# Mutating a minibinder against ribosomal protein uS8

The binding site on small ribosomal subunit protein uS8 poses a mixed chemical problem. Oily side chains lie among exposed backbone groups and charges of both signs, so a partner must cover the nonpolar surface without stranding the polar groups beside it.

Target sequence: MALTDLLADALTRIRNGQLAKHAFATVPSSKLVKDVLEVLKDEGYILGYEEFEQKKGINLIKIDLKYYQGQPVINKIVKVSTPGRRIYTQIKKMKKYFGGLGICIVSTPKGVMSDDKARKHHVGGEILCNVF

The starting binder, a helical protein of 70 residues: SNFFENLEKVIEALIEYVKANKSMSDEELVERAKILMKEILVLNGINPAGFKDRRIKRFLRPMIKVIKSQ

Co-folded model of the target and the binder:
Amino acid sequence: MALTDLLADALTRIRNGQLAKHAFATVPSSKLVKDVLEVLKDEGYILGYEEFEQKKGINLIKIDLKYYQGQPVINKIVKVSTPGRRIYTQIKKMKKYFGGLGICIVSTPKGVMSDDKARKHHVGGEILCNVF
Amino acid sequence: SNFFENLEKVIEALIEYVKANKSMSDEELVERAKILMKEILVLNGINPAGFKDRRIKRFLRPMIKVIKSQ
Repeated sequence: MALTDLLADALTRIRNGQLAKHAFATVPSSKLVKDVLEVLKDEGYILGYEEFEQKKGINLIKIDLKYYQGQPVINKIVKVSTPGRRIYTQIKKMKKYFGGLGICIVSTPKGVMSDDKARKHHVGGEILCNVF
Repeated sequence: SNFFENLEKVIEALIEYVKANKSMSDEELVERAKILMKEILVLNGINPAGFKDRRIKRFLRPMIKVIKSQ
């Protein structure tokens, strides 16, 4: 699986953990996945995450899933960019279409951040996913 | 998908509410429309906890200004 497959796998495990009402989901560690999780935490979609070593040289991430009245706080995660179709600078279009109700998580030269932060820093980048 | 279709229904209902209440002050309209949105989200199977008040207001304020300018 390609590098973007690790993010896709992590998002799938989050969705599956939420459907099963688990307290947490466990995913392989990667820099990109950690950066996306930090945005999700800051935006209130998860309670947090913690990296740990499963065995020598192999790290996992425990993701603490968030619920309200027994329902997942994350309603929808849509992966946007793929290896065959990179989607750039659609922050304005996405915000216009849904008015900013969800977030875009964007990979920029200044780091992975929400669409709000990307706008404040005057940077564009690759749209990784939308979260609602 | 059903999620985006349902979200669009919520948005359409909010647009109609704002059109019908243009005489209300912008701040009162924002607060009232926010309350309405959370109710309609539930009716459409969408968890309102996924939408922070900050993001709801970020959505509502521009919509209200556009509608009132028409």

All structures here are computed models, and all outcomes are predictions rather than measurements. Each mutant is built from, and compared with, the best design so far, called the incumbent. Mutations are always in the binder, and the residues they contact belong to the target.

## Phenylalanine 4 to leucine, asparagine 47 to lysine, arginine 55 to leucine, arginine 58 to isoleucine

Phe4, in helix 1, touches the target's Lys76, Val78, Phe98 and Phe132. The loop residue Asn47 hydrogen-bonds to the backbone of Gln71 and Pro72. In helix 3, Arg55 and Arg58 pair with Glu43 and Asp116, respectively.

The predicted interface is far worse than the incumbent's, and no reliable binding mode emerges. Aliphatic side chains cannot form the arginines' salt bridges, which may contribute.

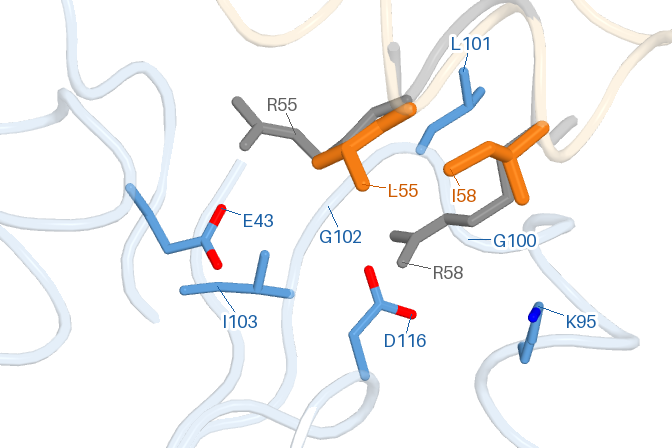
Arginine 55 to leucine and arginine 58 to isoleucine, overlaid on the earlier pose near the target's Glu43, Leu101 and Asp116, with old side chains gray, new ones orange and target residues blue. Here and below, any dashes link polar atoms that lie close in one sampled model; the discussion ignores those that don't recur across predictions.

## Phenylalanine 3 to leucine, asparagine 47 to aspartate, lysine 52 to arginine

Phe3 rests against the target's Asn75, Lys76 and Phe132, Asn47 bonds to its backbone, and Lys52 lies against Glu43.

This mutant is predicted to be a much looser binder, with no dependable placement. Aspartate resembles asparagine in shape but cannot donate hydrogen bonds to backbone carbonyls, a plausible cost.

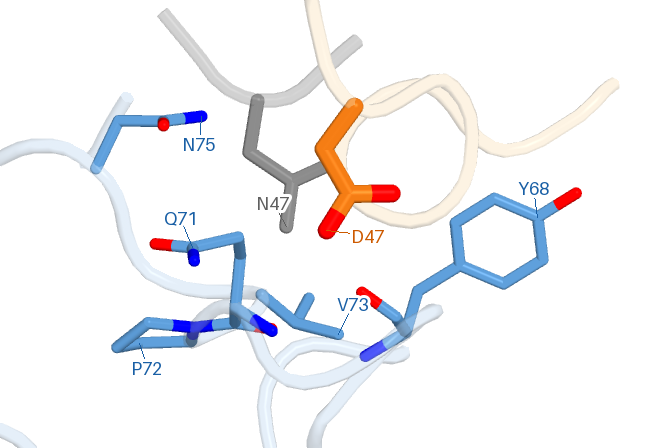
Asparagine 47 to aspartate, near the target's Gln71, Pro72 and Asn75.

## Alanine 33 to glycine, isoleucine 46 to methionine, proline 62 to glutamate

Ile46, in the loop, touches the target's Asn75. Ala33 in helix 2 and Pro62 in helix 3 have no lasting contacts.

With these mutations, the binder is predicted to hold the target more firmly, and it becomes the incumbent. Glu62 pairs with the target's Lys96, Met46 only grazes Asn75, and Gly33 remains uninvolved. The binder's Arg55 shifts its bonds to the backbone of Gly100 and Gly102. The new salt bridge may help, as may removing a proline from a helix, but neither is tested alone.

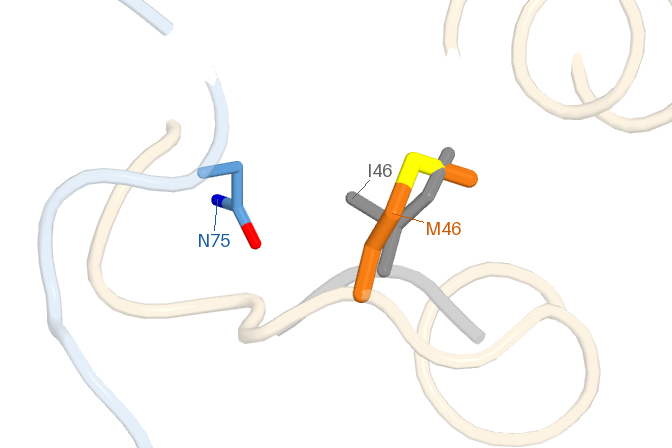
Isoleucine 46 to methionine, beside the target's Asn75.

## Serine 1 to threonine, phenylalanine 4 to tyrosine, glycine 50 to alanine, arginine 58 to histidine

Ser1 has no steady partner, Phe4 meets the target's Phe98 and Phe132, and Arg58 pairs with Asp116. In the loop, the backbone of Gly50 hydrogen-bonds to Tyr45.

The complex is likely far looser than the incumbent's, and its geometry is uncertain. Glycine permits close approaches and unusual backbone angles, so even alanine's methyl group could disturb this loop.

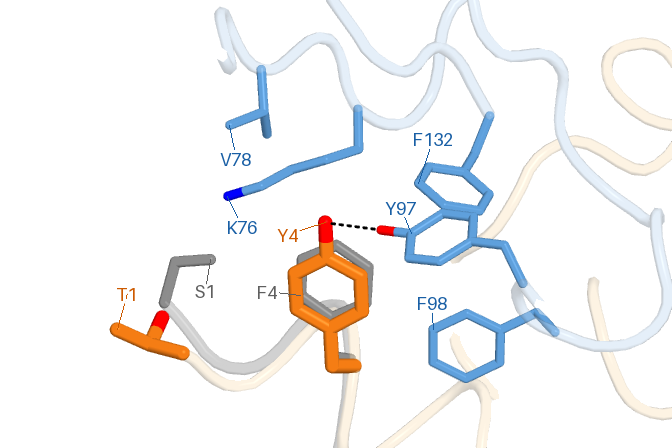
Phenylalanine 4 to tyrosine and serine 1 to threonine, with the target's Lys76, Phe98 and Phe132.

## Phenylalanine 4 to leucine, asparagine 47 to glutamine, phenylalanine 51 to leucine, lysine 52 to glutamate

Phe4 spans the target's surface from Lys76 to Phe98, and Asn47 bonds to Gln71 and Pro72. Further along the loop, Phe51 touches Leu101 and Phe132, and Lys52 meets Glu43 and Tyr45.

Following these mutations, predicted binding is greatly impaired. Leu4 keeps only Phe98, Leu51 keeps only Phe132, and Gln47 trades its Pro72 hydrogen bond for one to Tyr68. Glu52 sits near the target's Glu43, so repulsion probably compounds the thinner packing.

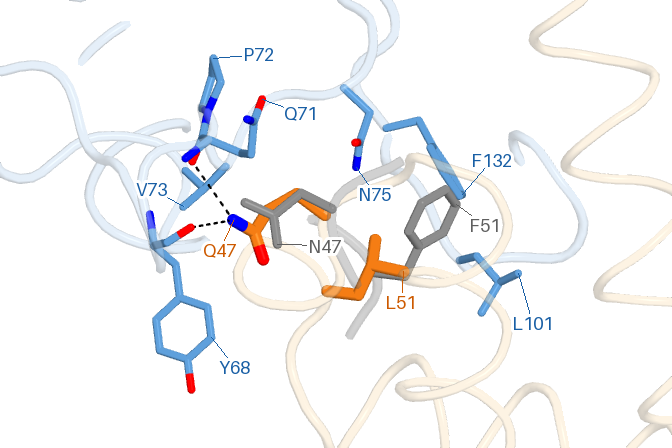
Asparagine 47 to glutamine and phenylalanine 51 to leucine, with the target's Gln71, Pro72, Leu101 and Phe132.

## Phenylalanine 3 to methionine, phenylalanine 4 to tyrosine, arginine 54 to lysine

Both phenylalanines touch the target's Lys76 and Phe132, while Arg54, in helix 3, pairs with Asp116.

The predicted interface is about as good as the incumbent's, which stays. Met3 and Tyr4 retain Lys76 and Phe132, perhaps because both remain bulky and largely nonpolar. Lys54 finds no steady partner, suggesting that the old salt bridge is dispensable, although the binder's Arg55 gains one with Glu43.

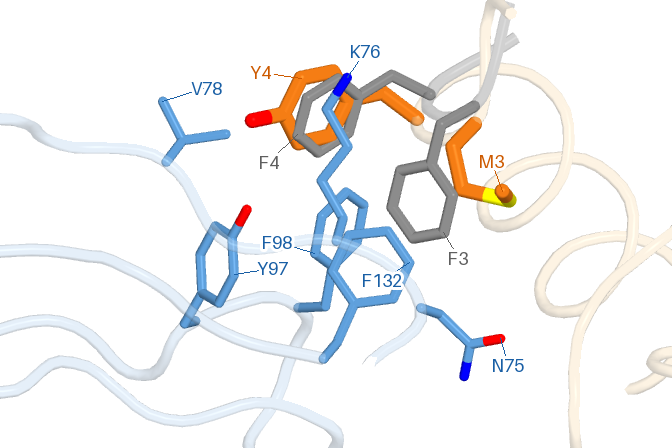
Phenylalanine 4 to tyrosine and phenylalanine 3 to methionine, with the target's Lys76, Phe98 and Phe132.

## Serine 1 to aspartate, phenylalanine 4 to proline, valine 66 to glutamate

Ser1 and Val66 make no regular contact, whereas Phe4 touches the target's Lys76, Val78, Tyr97, Phe98 and Phe132.

The result is expected to be a much looser binder. Pro4 keeps only Phe98 and Phe132, and neither new acid finds a partner. The binder's Arg55 also releases the backbone of Gly100 and Gly102. The contacts do not settle which change matters.

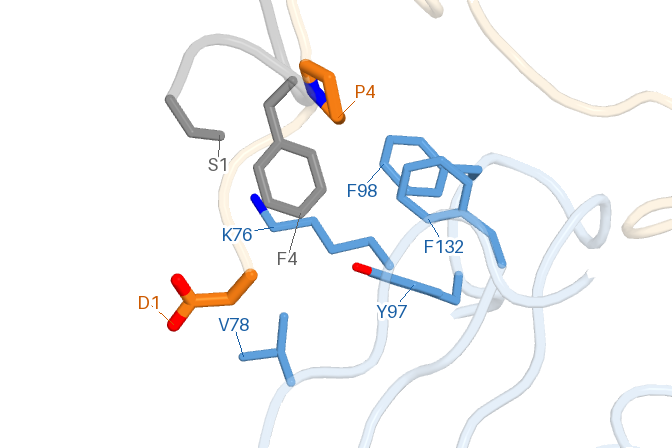
Phenylalanine 4 to proline and serine 1 to aspartate, with the target's Lys76, Val78 and Phe98.

## Serine 1 to aspartate, glutamate 8 to arginine, methionine 37 to glycine, asparagine 44 to tyrosine

Glu8, in helix 1, touches the target's Phe98, and Met37, in helix 2, touches Leu101. Ser1 and Asn44 have no steady partners.

This mutant is predicted to grip more firmly and becomes the incumbent, with the earlier gains retained. Asp1 now pairs with the target's Lys76, while the other new residues make no lasting contact. The binder's Ile56 reaches Leu101. The salt bridge may help, but Asp1 did not form it in the previous mutant, so context seems important.

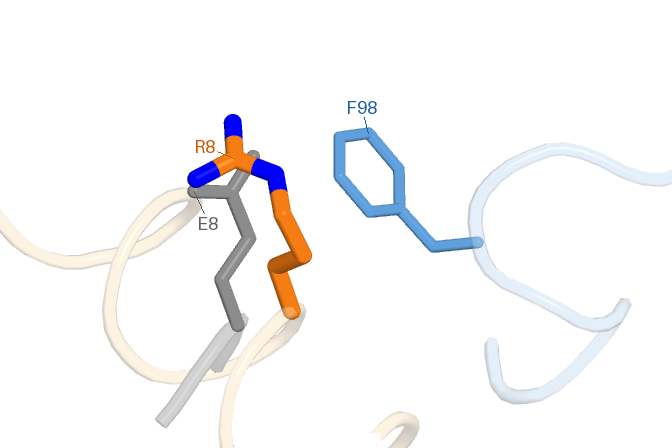
Glutamate 8 to arginine, near the target's Phe98.

## Phenylalanine 4 to histidine, glycine 50 to arginine, arginine 54 to histidine, arginine 58 to glutamine

Phe4 covers the target's nonpolar patch, Gly50 bonds to Tyr45, and both arginines pair with Asp116, Arg54 also reaching Glu43.

The complex is likely much looser, with no trustworthy arrangement. A long side chain at position 50 may crowd the loop, and positive charge is also lost beside the target's acids.

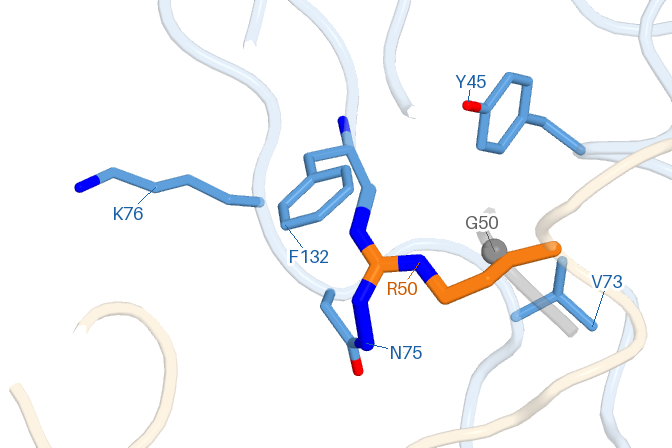
Glycine 50 to arginine, near the target's Tyr45, Val73 and Asn75.

## Phenylalanine 4 to tyrosine, asparagine 47 to serine, phenylalanine 59 to serine

Phe4 lies on the nonpolar patch, Asn47 bonds to the target's Gln71 and Pro72, and Phe59, in helix 3, covers Gly99.

Following these mutations, modelled binding deteriorates sharply. Tyr4 loses only Val78, Ser47 keeps just its backbone bond to Asn75, and Ser59 merely brushes the target. Since Tyr4 was tolerated earlier, the short serines are the likelier causes.

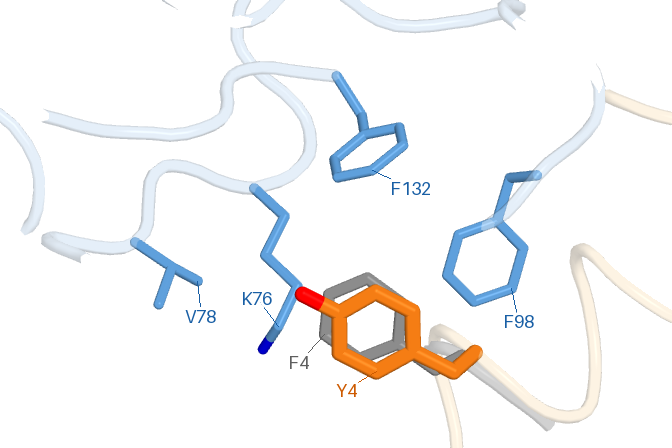
Phenylalanine 4 to tyrosine, with the target's Lys76, Val78, Phe98 and Phe132.

## Alanine 49 to lysine, phenylalanine 51 to tyrosine, arginine 55 to tyrosine

Ala49 touches the target's Tyr68 and Val73, and Phe51 touches Leu101 and Phe132. Arg55 now combines backbone bonds to Gly100 and Gly102 with salt bridges to Asp115 and Asp116.

The predicted interface is far poorer. Lys49 and Tyr51 keep their partners. Tyr55 bonds to Glu43 but loses the salt bridges and backbone bonds, probably because a neutral hydroxyl cannot replace arginine's charged, multiple-donor tip.

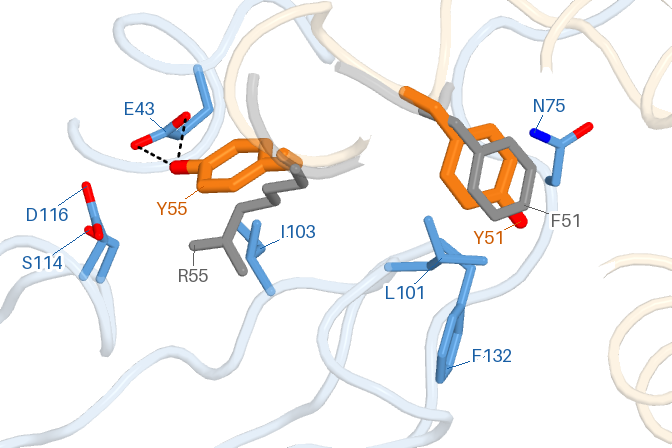
Arginine 55 to tyrosine and phenylalanine 51 to tyrosine, with the target's Glu43, Leu101, Asp116 and Phe132.

## Aspartate 1 to glutamate, phenylalanine 51 to leucine, lysine 52 to tyrosine, arginine 58 to phenylalanine

Asp1 pairs with the target's Lys76, and Arg58 with Asp116. Phe51 spans Leu101 and Phe132, and Lys52 touches Glu43.

The mutant is predicted to be a far looser binder. Glu1 keeps its salt bridge, while Phe58 exchanges one for packing against Lys96 and Gly100. Leu51 moves to Tyr45 and Val73, Tyr52 reaches Asn75 and Phe132, and the binder's Gly50 loses its hydrogen bond. The loop appears to have rearranged unfavorably.

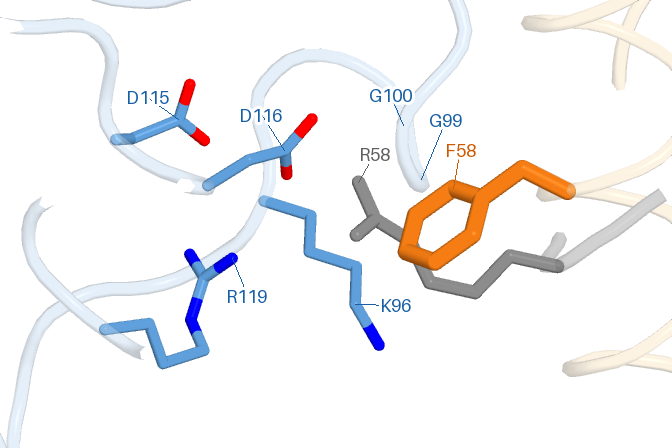
Arginine 58 to phenylalanine, near the target's Lys96, Gly100 and Asp116.

## Leucine 7 to alanine, phenylalanine 59 to alanine, glutamate 62 to leucine

Leu7, in helix 1, touches the target's Phe98 and Phe132. Phe59 covers Gly99, and Glu62 pairs with Lys96.

With these mutations, the binder is expected to hold much less firmly. Ala7 keeps its partners, Ala59 touches Leu101, and Leu62 meets Lys96 without a charge to offer. The alanines probably bury less surface, showing that a surviving contact need not keep its value.

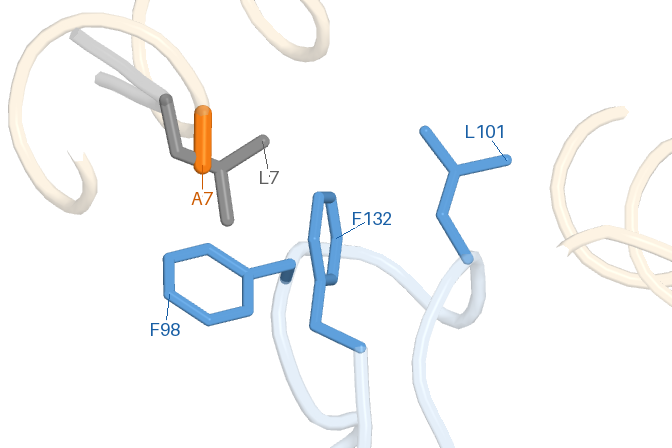
Leucine 7 to alanine, with the target's Phe98, Leu101 and Phe132.

## Isoleucine 11 to arginine, glycine 50 to isoleucine, phenylalanine 51 to tyrosine, phenylalanine 59 to leucine

Ile11, in helix 1, touches the target's Phe98 and Leu101. Gly50 bonds to Tyr45, Phe51 meets Leu101 and Phe132, and Phe59 covers Gly99.

The complex is likely far looser, and the model cannot place the binder convincingly. Branching at position 50 and a charge against nonpolar surface at position 11 are both plausible causes.

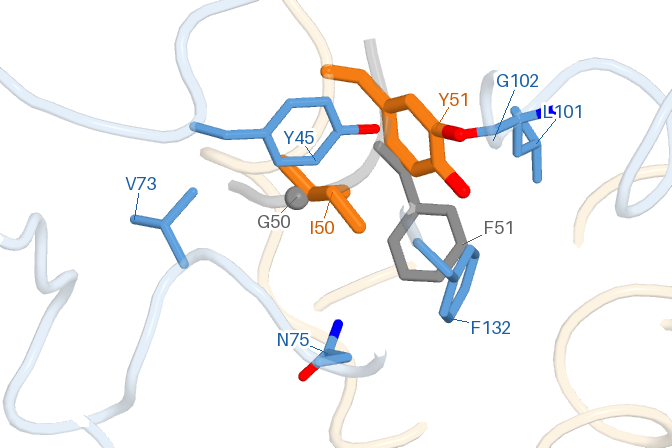
Glycine 50 to isoleucine and phenylalanine 51 to tyrosine, with the target's Tyr45, Leu101 and Phe132.

## Phenylalanine 3 to tyrosine, phenylalanine 4 to valine, isoleucine 11 to glutamate, arginine 58 to histidine

Both phenylalanines meet the target's Lys76 and Phe132, Ile11 touches Phe98 and Leu101, and Arg58 pairs with Asp116.

Following these mutations, predicted binding falls steeply. Tyr3 keeps its partners, but Val4 reaches only Phe98, and Glu11 and His58 scarcely engage the target. The binder's Asp1 also loses Lys76. Reduced nonpolar cover and missing salt bridges probably add together.

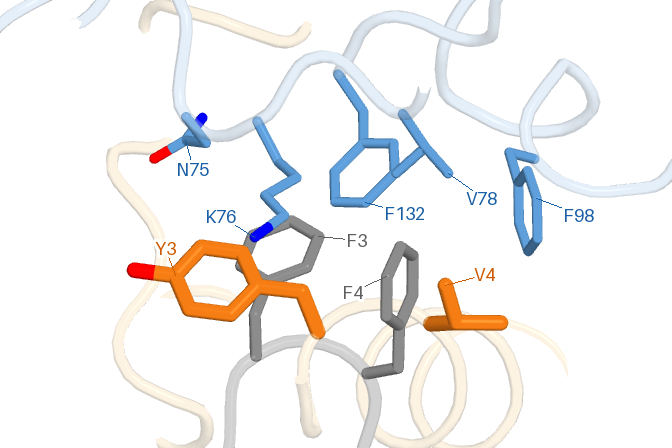
Phenylalanine 3 to tyrosine and phenylalanine 4 to valine, with the target's Lys76, Phe98 and Phe132.

## Leucine 7 to isoleucine, lysine 52 to arginine, arginine 55 to leucine

Leu7 touches the target's Phe98 and Phe132, Lys52 touches Glu43, and Arg55 bonds to Gly100, Gly102, Asp115 and Asp116.

The modelled interface is much worse. Ile7 keeps its partners, and Arg52 adds backbone bonds to Glu43 and Gly44. Leu55 preserves the packing against Leu101, Gly102 and Ile103 but none of the polar bonds, suggesting that packing alone is insufficient here.

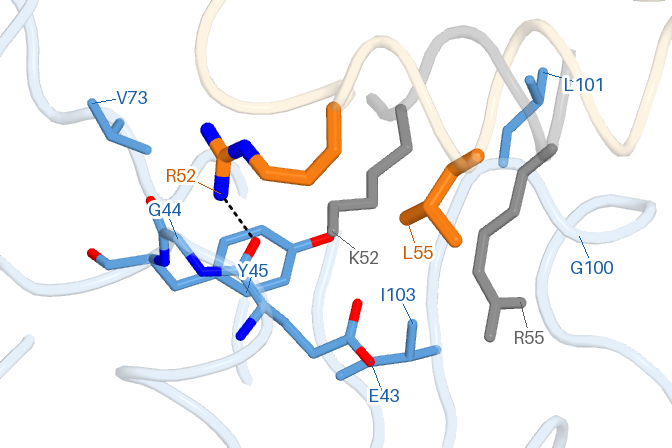
Arginine 55 to leucine and lysine 52 to arginine, with the target's Glu43, Gly44, Leu101 and Ile103.

## Phenylalanine 4 to proline, arginine 8 to glutamine, arginine 54 to tyrosine

Phe4 covers the nonpolar patch, Arg8 has no steady partner, and Arg54 pairs with the target's Glu43 and Asp116.

This mutant is predicted to bind about as tightly as the incumbent, which stays. Pro4 touches Lys76 and Phe132, Gln8 grazes Phe98, and Tyr54 bonds to Glu43. Neither Phe4 nor Arg54 appears indispensable. The contacts do not explain why this Pro4 mutant fares better than the earlier one.

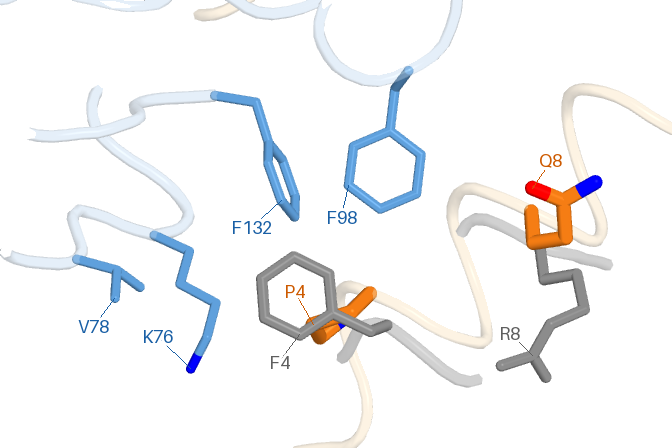
Phenylalanine 4 to proline and arginine 8 to glutamine, with the target's Lys76, Phe98 and Phe132.

## Phenylalanine 3 to leucine, glycine 50 to phenylalanine, isoleucine 56 to valine, glutamate 62 to arginine

Phe3 touches the target's Asn75, Lys76 and Phe132, Gly50 bonds to Tyr45, Ile56 touches Leu101, and Glu62 pairs with Lys96.

With these mutations, the predicted hold is far weaker, and no credible docking remains. A ring at position 50 may not fit, and Arg62 could repel the target's Lys96.

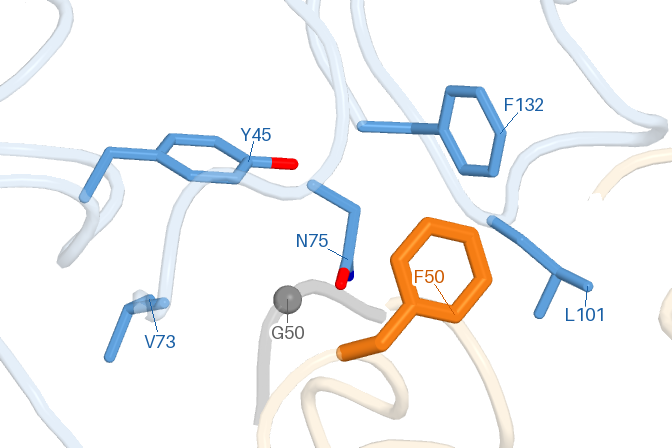
Glycine 50 to phenylalanine, near the target's Tyr45, Val73 and Phe132.

## Phenylalanine 4 to aspartate, isoleucine 11 to glutamine, arginine 55 to histidine, phenylalanine 59 to alanine

Phe4 and Ile11 share the target's Phe98, Arg55 pairs with Asp115 and Asp116, and Phe59 covers Gly99.

The complex is likely much looser than the incumbent's. Asp4 pairs with Lys76, which the binder's Asp1 releases. Gln11 bonds to the Phe98 backbone, His55 bonds to Asp116, and Ala59 touches Leu101. These polar contacts apparently cannot repay the lost packing and salt bridges.

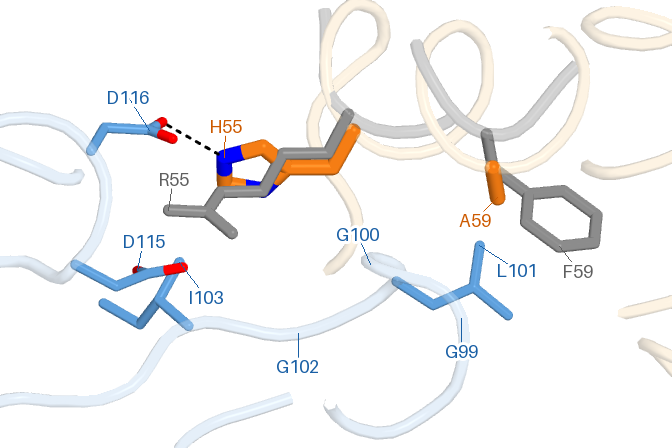
Arginine 55 to histidine and phenylalanine 59 to alanine, with the target's Gly99, Leu101, Asp115 and Asp116.

## What the target wants from a binder

The best design combines serine 1 to aspartate, glutamate 8 to arginine, alanine 33 to glycine, methionine 37 to glycine, asparagine 44 to tyrosine, isoleucine 46 to methionine and proline 62 to glutamate. It is predicted to bind far better than the starting design, through a confidently modelled interface.

Its sequence: DNFFENLRKVIEALIEYVKANKSMSDEELVERGKILGKEILVLYGMNPAGFKDRRIKRFLREMIKVIKSQ

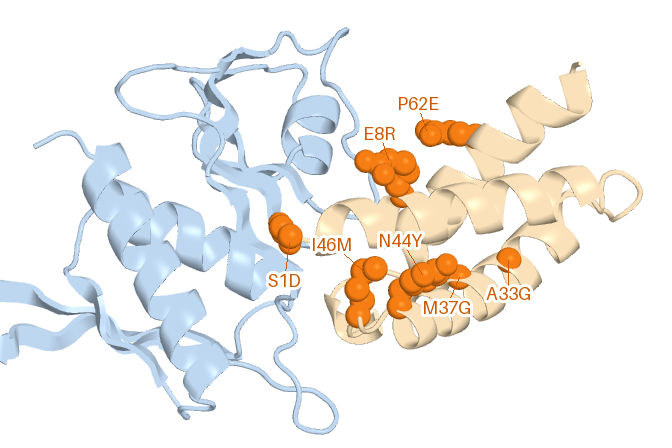
The whole final complex, with the target pale blue, the binder pale orange and side chains that differ from the start as orange spheres.

Because mutations always come in groups, preferences at single positions remain inferences. The predictions favor nonpolar cover for the target's Phe98, Leu101 and Phe132, supplied by the binder's Phe3, Leu7, Ile11 and Phe51, with Phe59 over Gly99. Phe4 contributes too, though tyrosine or proline can sometimes substitute.

In the binder's loop, they favor Asn47 as a donor to the target's backbone, and glycine at position 50, where every replacement accompanies an uncertain binding mode. They favor Arg55 and Arg58 facing the target's Asp115 and Asp116, while position 54 is more forgiving. Acids at binder positions 1 and 62 suit the target's Lys76 and Lys96.

The changes to avoid, on these predictions, are adding a side chain at position 50, altering Asn47, removing the charge at 55 or 58, and shrinking the nonpolar contacts or making them strongly polar.